# Minibinder variants against a hemolysin-type calcium-binding repeat protein

The target was a hemolysin-type calcium-binding repeat-containing protein from Streptosporangiales.

Target sequence: MRNRIGAVRAMGLRALVVGAAAAGPLFAVAGPAHAAGTVDNSGGRLVISSTTTNNAVTVSVSGTNLVVVDTLTTLSAGGSCTQVDAHTVRCPSAGVADMSAVLGPGSDVFTNNTVLPSLVFLGDGADFFQGGSARDQVSGGGGNDRMSGNGGDDTLLGGAGTTDRASGGSGADACTAEIEDTCES

Starting binder sequence: VSDKEKMKKHIEKKLKRLKKILKKLQKKNKGKKKSKKTKKKIDFIKRMMKMLEEVMKRYSKQA

Modelled complex:
Amino acid sequence: MRNRIGAVRAMGLRALVVGAAAAGPLFAVAGPAHAAGTVDNSGGRLVISSTTTNNAVTVSVSGTNLVVVDTLTTLSAGGSCTQVDAHTVRCPSAGVADMSAVLGPGSDVFTNNTVLPSLVFLGDGADFFQGGSARDQVSGGGGNDRMSGNGGDDTLLGGAGTTDRASGGSGADACTAEIEDTCES
Amino acid sequence: VSDKEKMKKHIEKKLKRLKKILKKLQKKNKGKKKSKKTKKKIDFIKRMMKMLEEVMKRYSKQA
Repeated sequence: MRNRIGAVRAMGLRALVVGAAAAGPLFAVAGPAHAAGTVDNSGGRLVISSTTTNNAVTVSVSGTNLVVVDTLTTLSAGGSCTQVDAHTVRCPSAGVADMSAVLGPGSDVFTNNTVLPSLVFLGDGADFFQGGSARDQVSGGGGNDRMSGNGGDDTLLGGAGTTDRASGGSGADACTAEIEDTCES
Repeated sequence: VSDKEKMKKHIEKKLKRLKKILKKLQKKNKGKKKSKKTKKKIDFIKRMMKMLEEVMKRYSKQA
């Protein structure tokens, strides 16, 4: 087995070439040199972090891959992940047990559309979190945040702010927010 | 000031606040006033602080 896995990764991105230019970019290093966010699957955890102010991140599953999209800012792929386009990173799901995310200041949206547990810090600003079926542990940070755990046993902390909202959804949820719904006490 | 430097400062600020909250919760959870809810909050805050420290190290290592 040679160490040319990086070059082979570019071929996995052929499925969707949307729109940009006739001479499409090569996917071996597709993201900009200074992508605002990073997605890395090293060490058995999907790690997402962003330095920009506004993010709209969705994590979902496609076949044997986790797909991370940020519609507001750019992402770069790390670890065994593959760059699909400037806003989309695809990571093999094998061996990934959970995810963590750290978003910066600004108004952020994070959606966990997977069965993986998450540990998420939304940062300062008015943020929105939507969980999936897994256990999610989320801190809104500062500002007025809205968090919905949906399924799973979630832990939702509004953090600093005066009008945080937390909806636990189904499962045994623990919430700390100014406005709470469907939280297990 | 770079976006990475801004993010590092943001994380440092949040770690300071979380450390203060952690100390308060640990004082409440001493002795006869122990509760499972307070223990869960302490454990969650410790996990969050560890994650933030790991991310901050990544920004510090990038020259």

All structures and shifts in binding described here were computed, and none was checked experimentally.

## Trial 1: Met7Val + His10Glu + Phe44Leu

Met7Val + His10Glu + Phe44Leu was predicted to bind more weakly than the starting design, which remained the baseline. In binder helix 1, Met7 had contacted target Thr51, Val102 and Gly104, and His10 target Pro105 and Asp124. Phe44, in helix 2, had covered target strand residues including Leu119, Gln137, Thr155 and Leu157. The variant could not be placed reliably, but glutamate may have been repelled by Asp124.

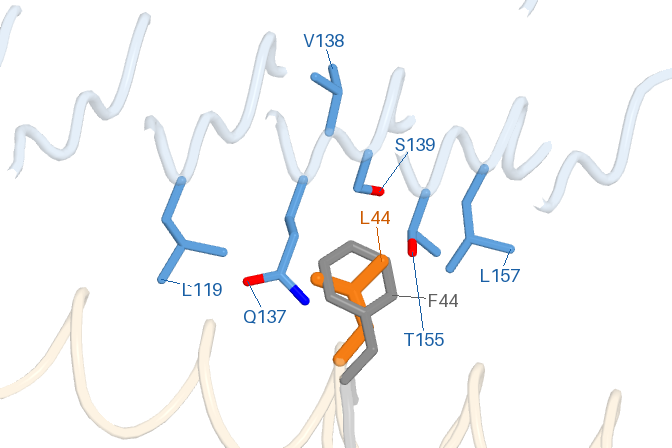
Phe44Leu is shown with target Leu119, Gln137, Thr155 and Leu157, with the old side chain gray, the new one orange and target residues blue. Each close-up shows one of several predicted models, with close polar atoms joined by dashes; the discussion ignores those that don't recur across predictions.

## Trial 2: Leu18His + Ile21Met + Met51Phe

With Leu18His + Ile21Met + Met51Phe, predicted binding was stronger, and this variant became the baseline. Helix 1 positions 18 and 21 had made no steady target contact. Now His18 lay against target Phe121 and hydrogen-bonded to Ser139, while Met21 grazed target Leu157. In helix 2, Phe51 kept methionine's contacts with target Ser100, Val102 and Leu119 and added Val47 and Ala101. The ring plausibly covered this largely nonpolar patch more fully, although no change was tested alone.

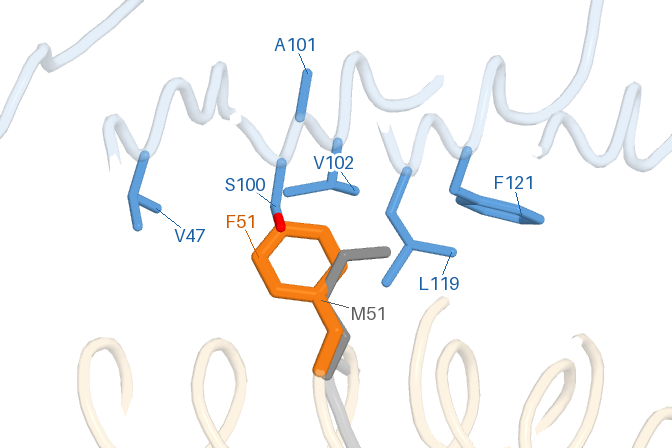
Met51Phe is shown with target Val47, Ser100, Ala101, Val102 and Leu119.

## Trial 3: Asp3Leu + Lys14Arg + His18Lys

Asp3Leu + Lys14Arg + His18Lys ranked worse than the baseline. In helix 1, Asp3 had lacked a steady partner, Lys14 had formed a salt bridge with target Asp124, and both Lys14 and His18 had touched target Phe121. Extra bulk and charge beside that ring may have been unfavorable, but the new pose was uncertain.

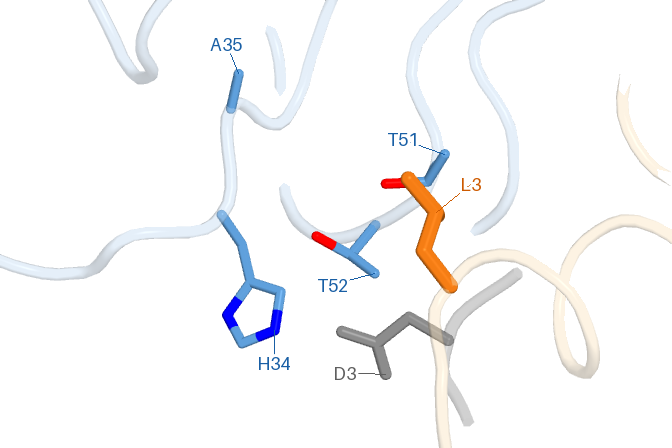
Asp3Leu is laid onto the earlier design's pose near target Ala35, Thr51 and Thr52.

## Trial 4: Phe44Glu + Met48Thr + Phe51Lys

Phe44Glu + Met48Thr + Phe51Lys was predicted to impair binding severely. All three original helix 2 residues had contacted target Leu119, and Met48 had also reached Val120 and Phe121. No dependable pose emerged. Burying charged and polar groups against this nonpolar surface would be expected to cost hydration with little compensation.

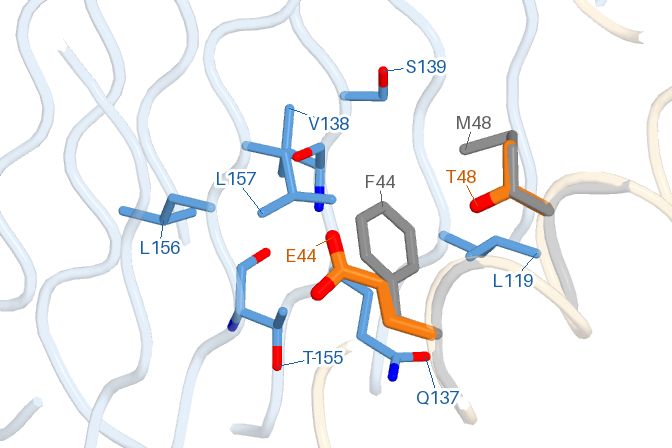
Phe44Glu and Met48Thr are laid onto the earlier design's pose near target Leu119, Gln137, Thr155 and Leu157.

## Trial 5: Lys40Asn + Phe44Asp

The predicted effect of Lys40Asn + Phe44Asp was negative. In helix 2, Lys40 had hydrogen-bonded to the backbone of target Ala172. The new contacts were unresolved, but asparagine may have been too short for that bond, and aspartate was probably a poor partner for target Leu119 and Leu157.

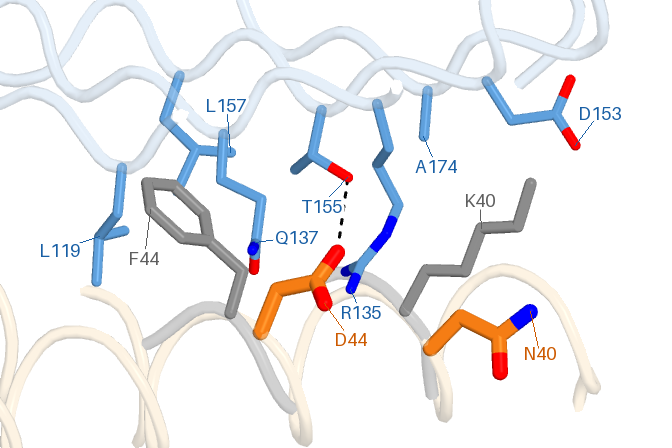
Lys40Asn and Phe44Asp are shown with target Leu119, Gln137, Leu157 and Ala174.

## Trial 6: His18Asn + Phe44His

His18Asn + Phe44His was predicted to bind much more weakly. The changes removed the binder ring beside target Phe121 and put a more polar ring at the site bordered by target Leu119 and Leu157. With no reliable pose, a loss of nonpolar contact was only a tentative explanation.

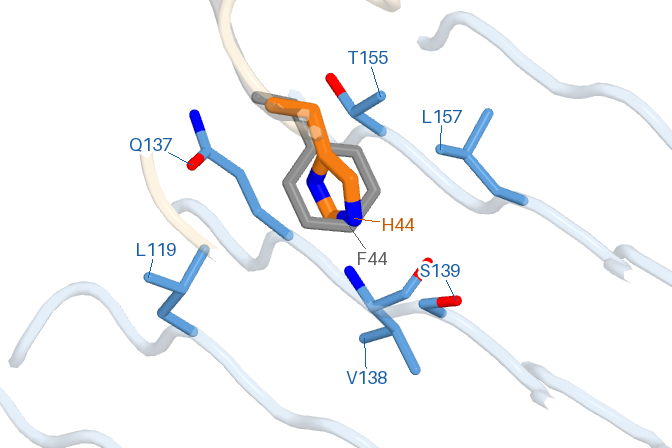
Phe44His is shown with target Leu119, Gln137, Ser139, Thr155 and Leu157.

## Trial 7: His10Asn + Met48Tyr

His10Asn + Met48Tyr ranked far worse. Binder His10 had rested against target Asp124, and Met48 against target Leu119, Val120 and Phe121. The variant's position was uncertain. A bulky, rigid tyrosine may not have fitted where flexible methionine did, though the loss of His10 could also have mattered.

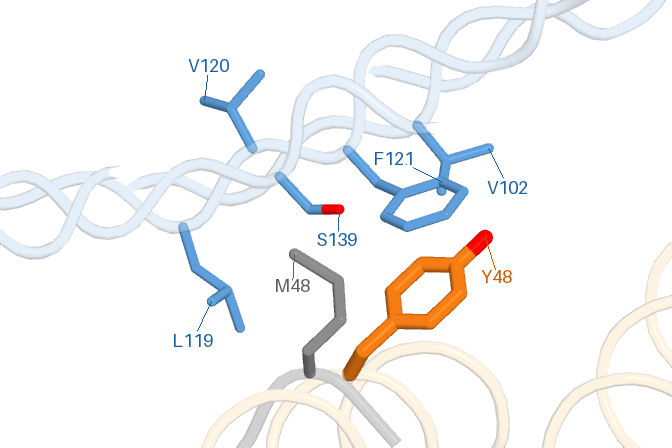
Met48Tyr is shown with target Val102, Leu119, Val120 and Phe121.

## Trial 8: Phe44Tyr + Arg47Ser + Phe51Met

For Phe44Tyr + Arg47Ser + Phe51Met, predicted binding was far weaker. Arg47, in helix 2, had touched target Leu119 and hydrogen-bonded to Gln137, despite the like charge of target Arg135 nearby. Although no pose was established, serine probably could not reach those partners. The other changes added a hydroxyl at position 44 and withdrew the ring from the target's Val47 patch.

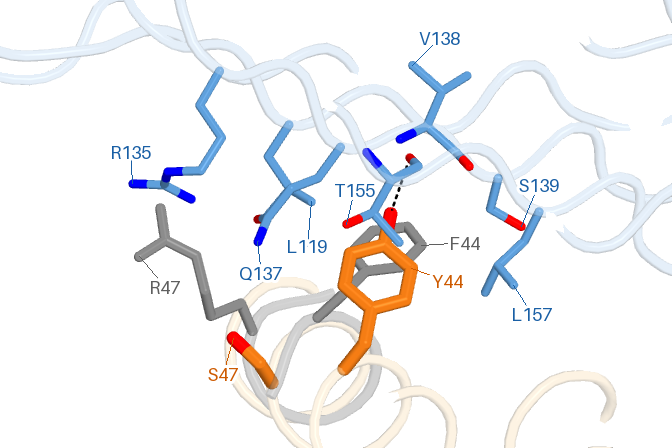
Phe44Tyr and Arg47Ser are shown with target Leu119, Arg135, Gln137 and Leu157.

## Trial 9: Phe44Ile + Arg47Lys

Phe44Ile + Arg47Lys was predicted to impair binding. These helix 2 changes preserved nonpolar character and positive charge, respectively, but yielded no trustworthy pose. Lysine may have been a poorer partner than arginine for target Gln137 and Leu119, while still facing the charge of Arg135.

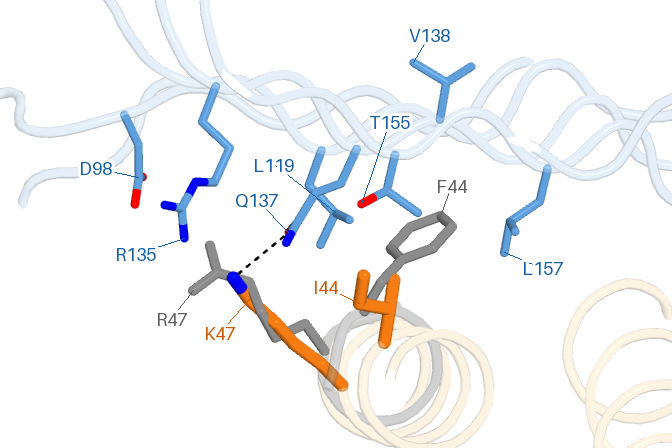
Phe44Ile and Arg47Lys are shown with target Leu119, Arg135, Gln137 and Thr155.

## Trial 10: Phe44Met + Val55Ala

Phe44Met + Val55Ala ranked below the baseline. Val55, further along helix 2, had contacted target Val102. Alanine may have left a gap there while methionine altered the fit near target Leu157, but the modelled placement was too uncertain to tell.

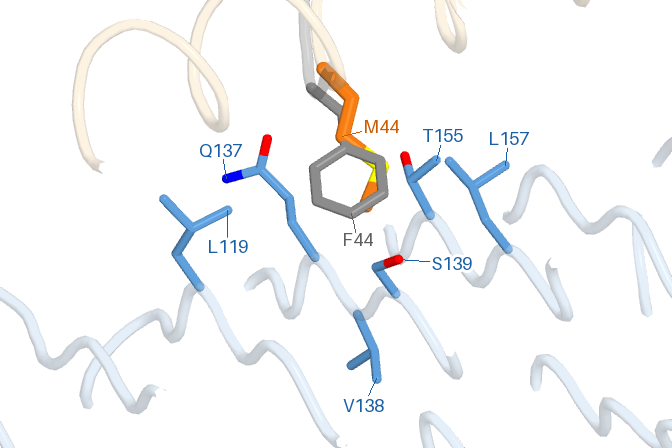
Phe44Met is shown with target Leu119, Gln137, Thr155 and Leu157.

## Trial 11: Phe44Leu + Val55Leu

Predicted binding was also weaker with Phe44Leu + Val55Leu, and the pose was again unresolved. Both a smaller and a larger residue at binder position 55 had now fared worse, suggesting that valine suited the space beside target Val102. Each, however, came with a change at position 44.

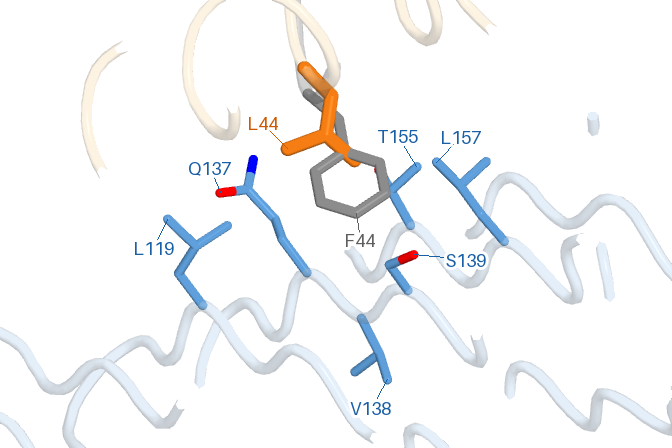
Phe44Leu is shown with target Leu119, Gln137, Val138, Thr155 and Leu157.

## Trial 12: Phe44Ala + Phe51Gly + Leu52Ser

Phe44Ala + Phe51Gly + Leu52Ser had a strongly negative predicted effect. Binder Leu52 had contacted target Val102 and Phe121, so together the changes stripped much of the nonpolar face from helix 2. Glycine may also have destabilized the helix. No reliable complex was obtained.

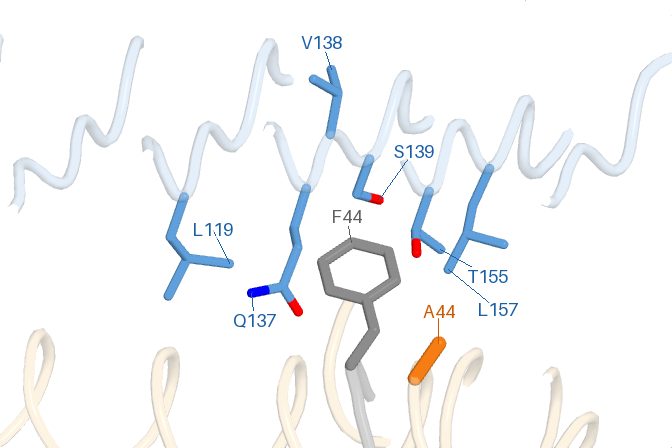
Phe44Ala is shown with target Leu119, Gln137, Thr155 and Leu157.

## Trial 13: Lys41Ile + Phe44Val

Lys41Ile + Phe44Val was predicted to bind more tightly and became the baseline. In helix 2, Ile41 kept lysine's contact with target Leu157 but lost Ala174 and the hydrogen bonds to Thr176 and the Cys175 backbone. Val44 retained only target Gln137 and Thr155.

Helix 1 contacts shifted too: Lys6 reached target Thr51, Met7 exchanged target Gly104 for Ser49 and Ser50, and His10 and Lys14 lost target Asp124. The contacts did not clearly explain the gain, although isoleucine may have suited Leu157 better than a charged residue did.

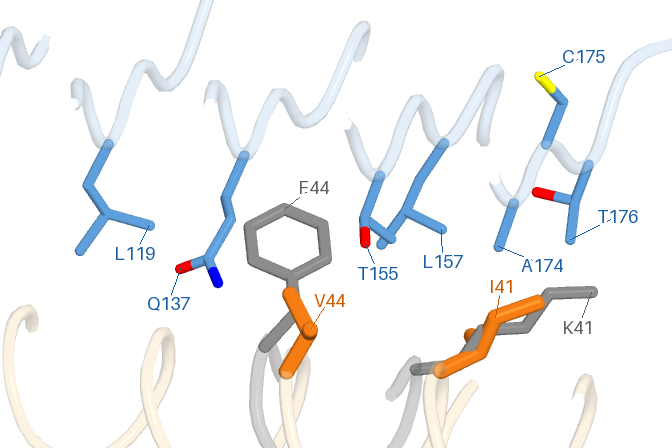
Lys41Ile and Phe44Val are shown with target Gln137, Thr155, Leu157, Cys175 and Thr176.

## Trial 14: Lys14Arg + Glu54Lys

Lys14Arg + Glu54Lys was predicted to bind more weakly. Binder Arg14 kept lysine's hydrogen bond to the target Leu103 backbone but traded Val102 and Phe121 for Gly123. In helix 2, Glu54 had lightly contacted target Arg45, whereas Lys54 had no steady partner. Either lost nonpolar contact or a like charge near Arg45 could have been responsible.

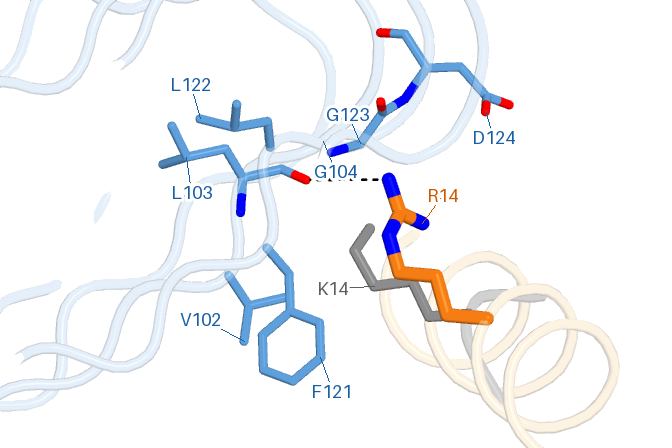
Lys14Arg is shown with target Val102, Leu103, Phe121 and Gly123.

## Trial 15: His18Leu + Met21Glu

His18Leu + Met21Glu left predicted binding about the same, and the baseline was kept. Binder Leu18 only brushed target Phe121 and Ser139, without the hydrogen bond, and Glu21 lost methionine's faint contacts with target Leu157 and Gly159. Binder Leu52 gained target Val102. This tolerance suggested, without proving, that Phe51 had supplied much of the gain in trial 2.

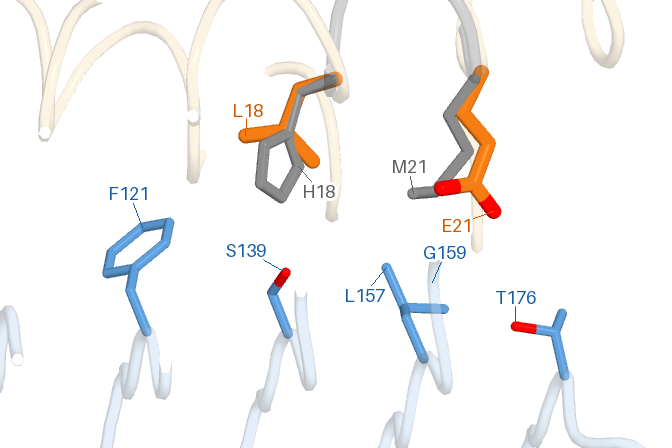
His18Leu and Met21Glu are shown with target Phe121, Ser139, Leu157 and Gly159.

## Trial 16: Lys37Gln + Leu52Met

Lys37Gln + Leu52Met ranked far worse. In helix 2, Lys37 had hydrogen-bonded to the backbone of target Cys175, whereas Gln37 merely rested against Ala174. Met52 kept leucine's contact with target Phe121, and binder Tyr59 lost its hydrogen bond to target Ser49. Losing polar anchors at both ends of the helix may have loosened it.

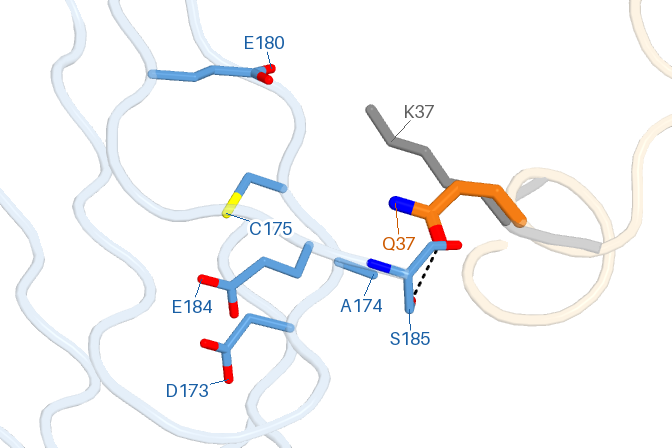
Lys37Gln is shown with target Asp173, Ala174, Cys175 and Ser185.

## Trial 17: Lys14Ala + Val44Leu

Lys14Ala + Val44Leu was predicted to improve binding and was carried forward. Binder Ala14 still touched target Phe121 but gave up Val102 and the Leu103 hydrogen bond. Leu44 added target Leu157 to valine's Gln137 and Thr155. Binder Asp3 gained target Ala35, Thr51 and a hydrogen bond to the Thr52 backbone, while Lys6, Met7 and Arg17 lost target Thr51, Ser49 and Gly141, respectively.

The small alanine may have let helix 1 settle differently. Leu44 had appeared in weaker variants in trials 1 and 11, so its value may have depended on the accompanying changes.

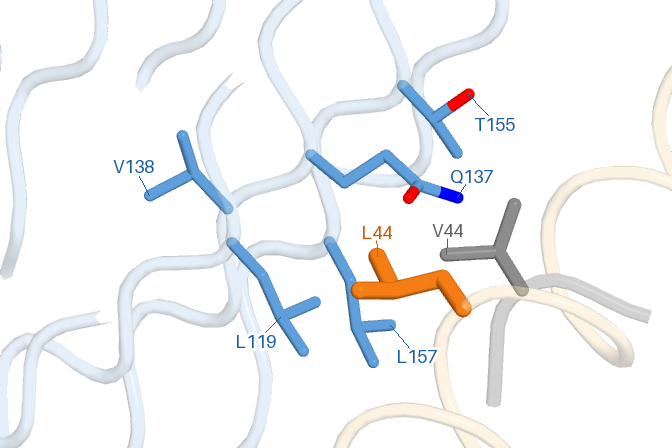
Val44Leu is shown with target Leu119, Gln137, Thr155 and Leu157.

## Final design

The best design came from trial 17 and differed from the start by Lys14Ala + Leu18His + Ile21Met + Lys41Ile + Phe44Leu + Met51Phe. It ranked far better than the starting design, and its interface was predicted with confidence.

Final binder sequence: VSDKEKMKKHIEKALKRHKKMLKKLQKKNKGKKKSKKTKKIIDLIKRMMKFLEEVMKRYSKQA

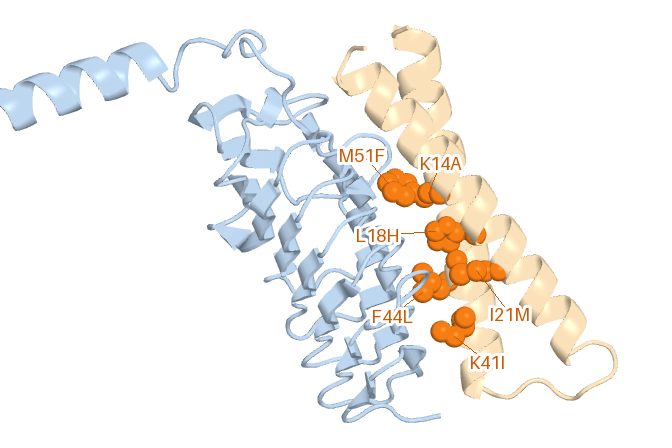
The final complex is shown with the target pale blue, the binder pale orange and side chains that differ from the start as orange spheres.

## What the predictions favored

Because changes were always combined, the preferences at single positions were inferred. The predictions favored a nonpolar helix 2 face over the target's strands: Phe51 against Val47, Val102 and Leu119, Met48 against Leu119 and Phe121, and Leu52 and Val55 against Val102. Near target Thr155 and Leu157, they favored Ile41 with leucine or valine at binder position 44. In helix 1, alanine at position 14 appeared to suit target Phe121, while positions 18 and 21 tolerated some variation.

Polar contacts bordered this core in the final model. Binder Lys37 bonded to the target Cys175 backbone, Asp3 to target Thr52 and His10 to the target Leu103 backbone. Binder Lys13 and Arg17 formed salt bridges with target Asp124, as did Glu54 with target Arg45.

The predictions disfavored variants with charged or polar residues at binder positions 44, 48, 51 or 52, arginine at 14, lysine at 54, or replacements for Lys37, Arg47 or Val55.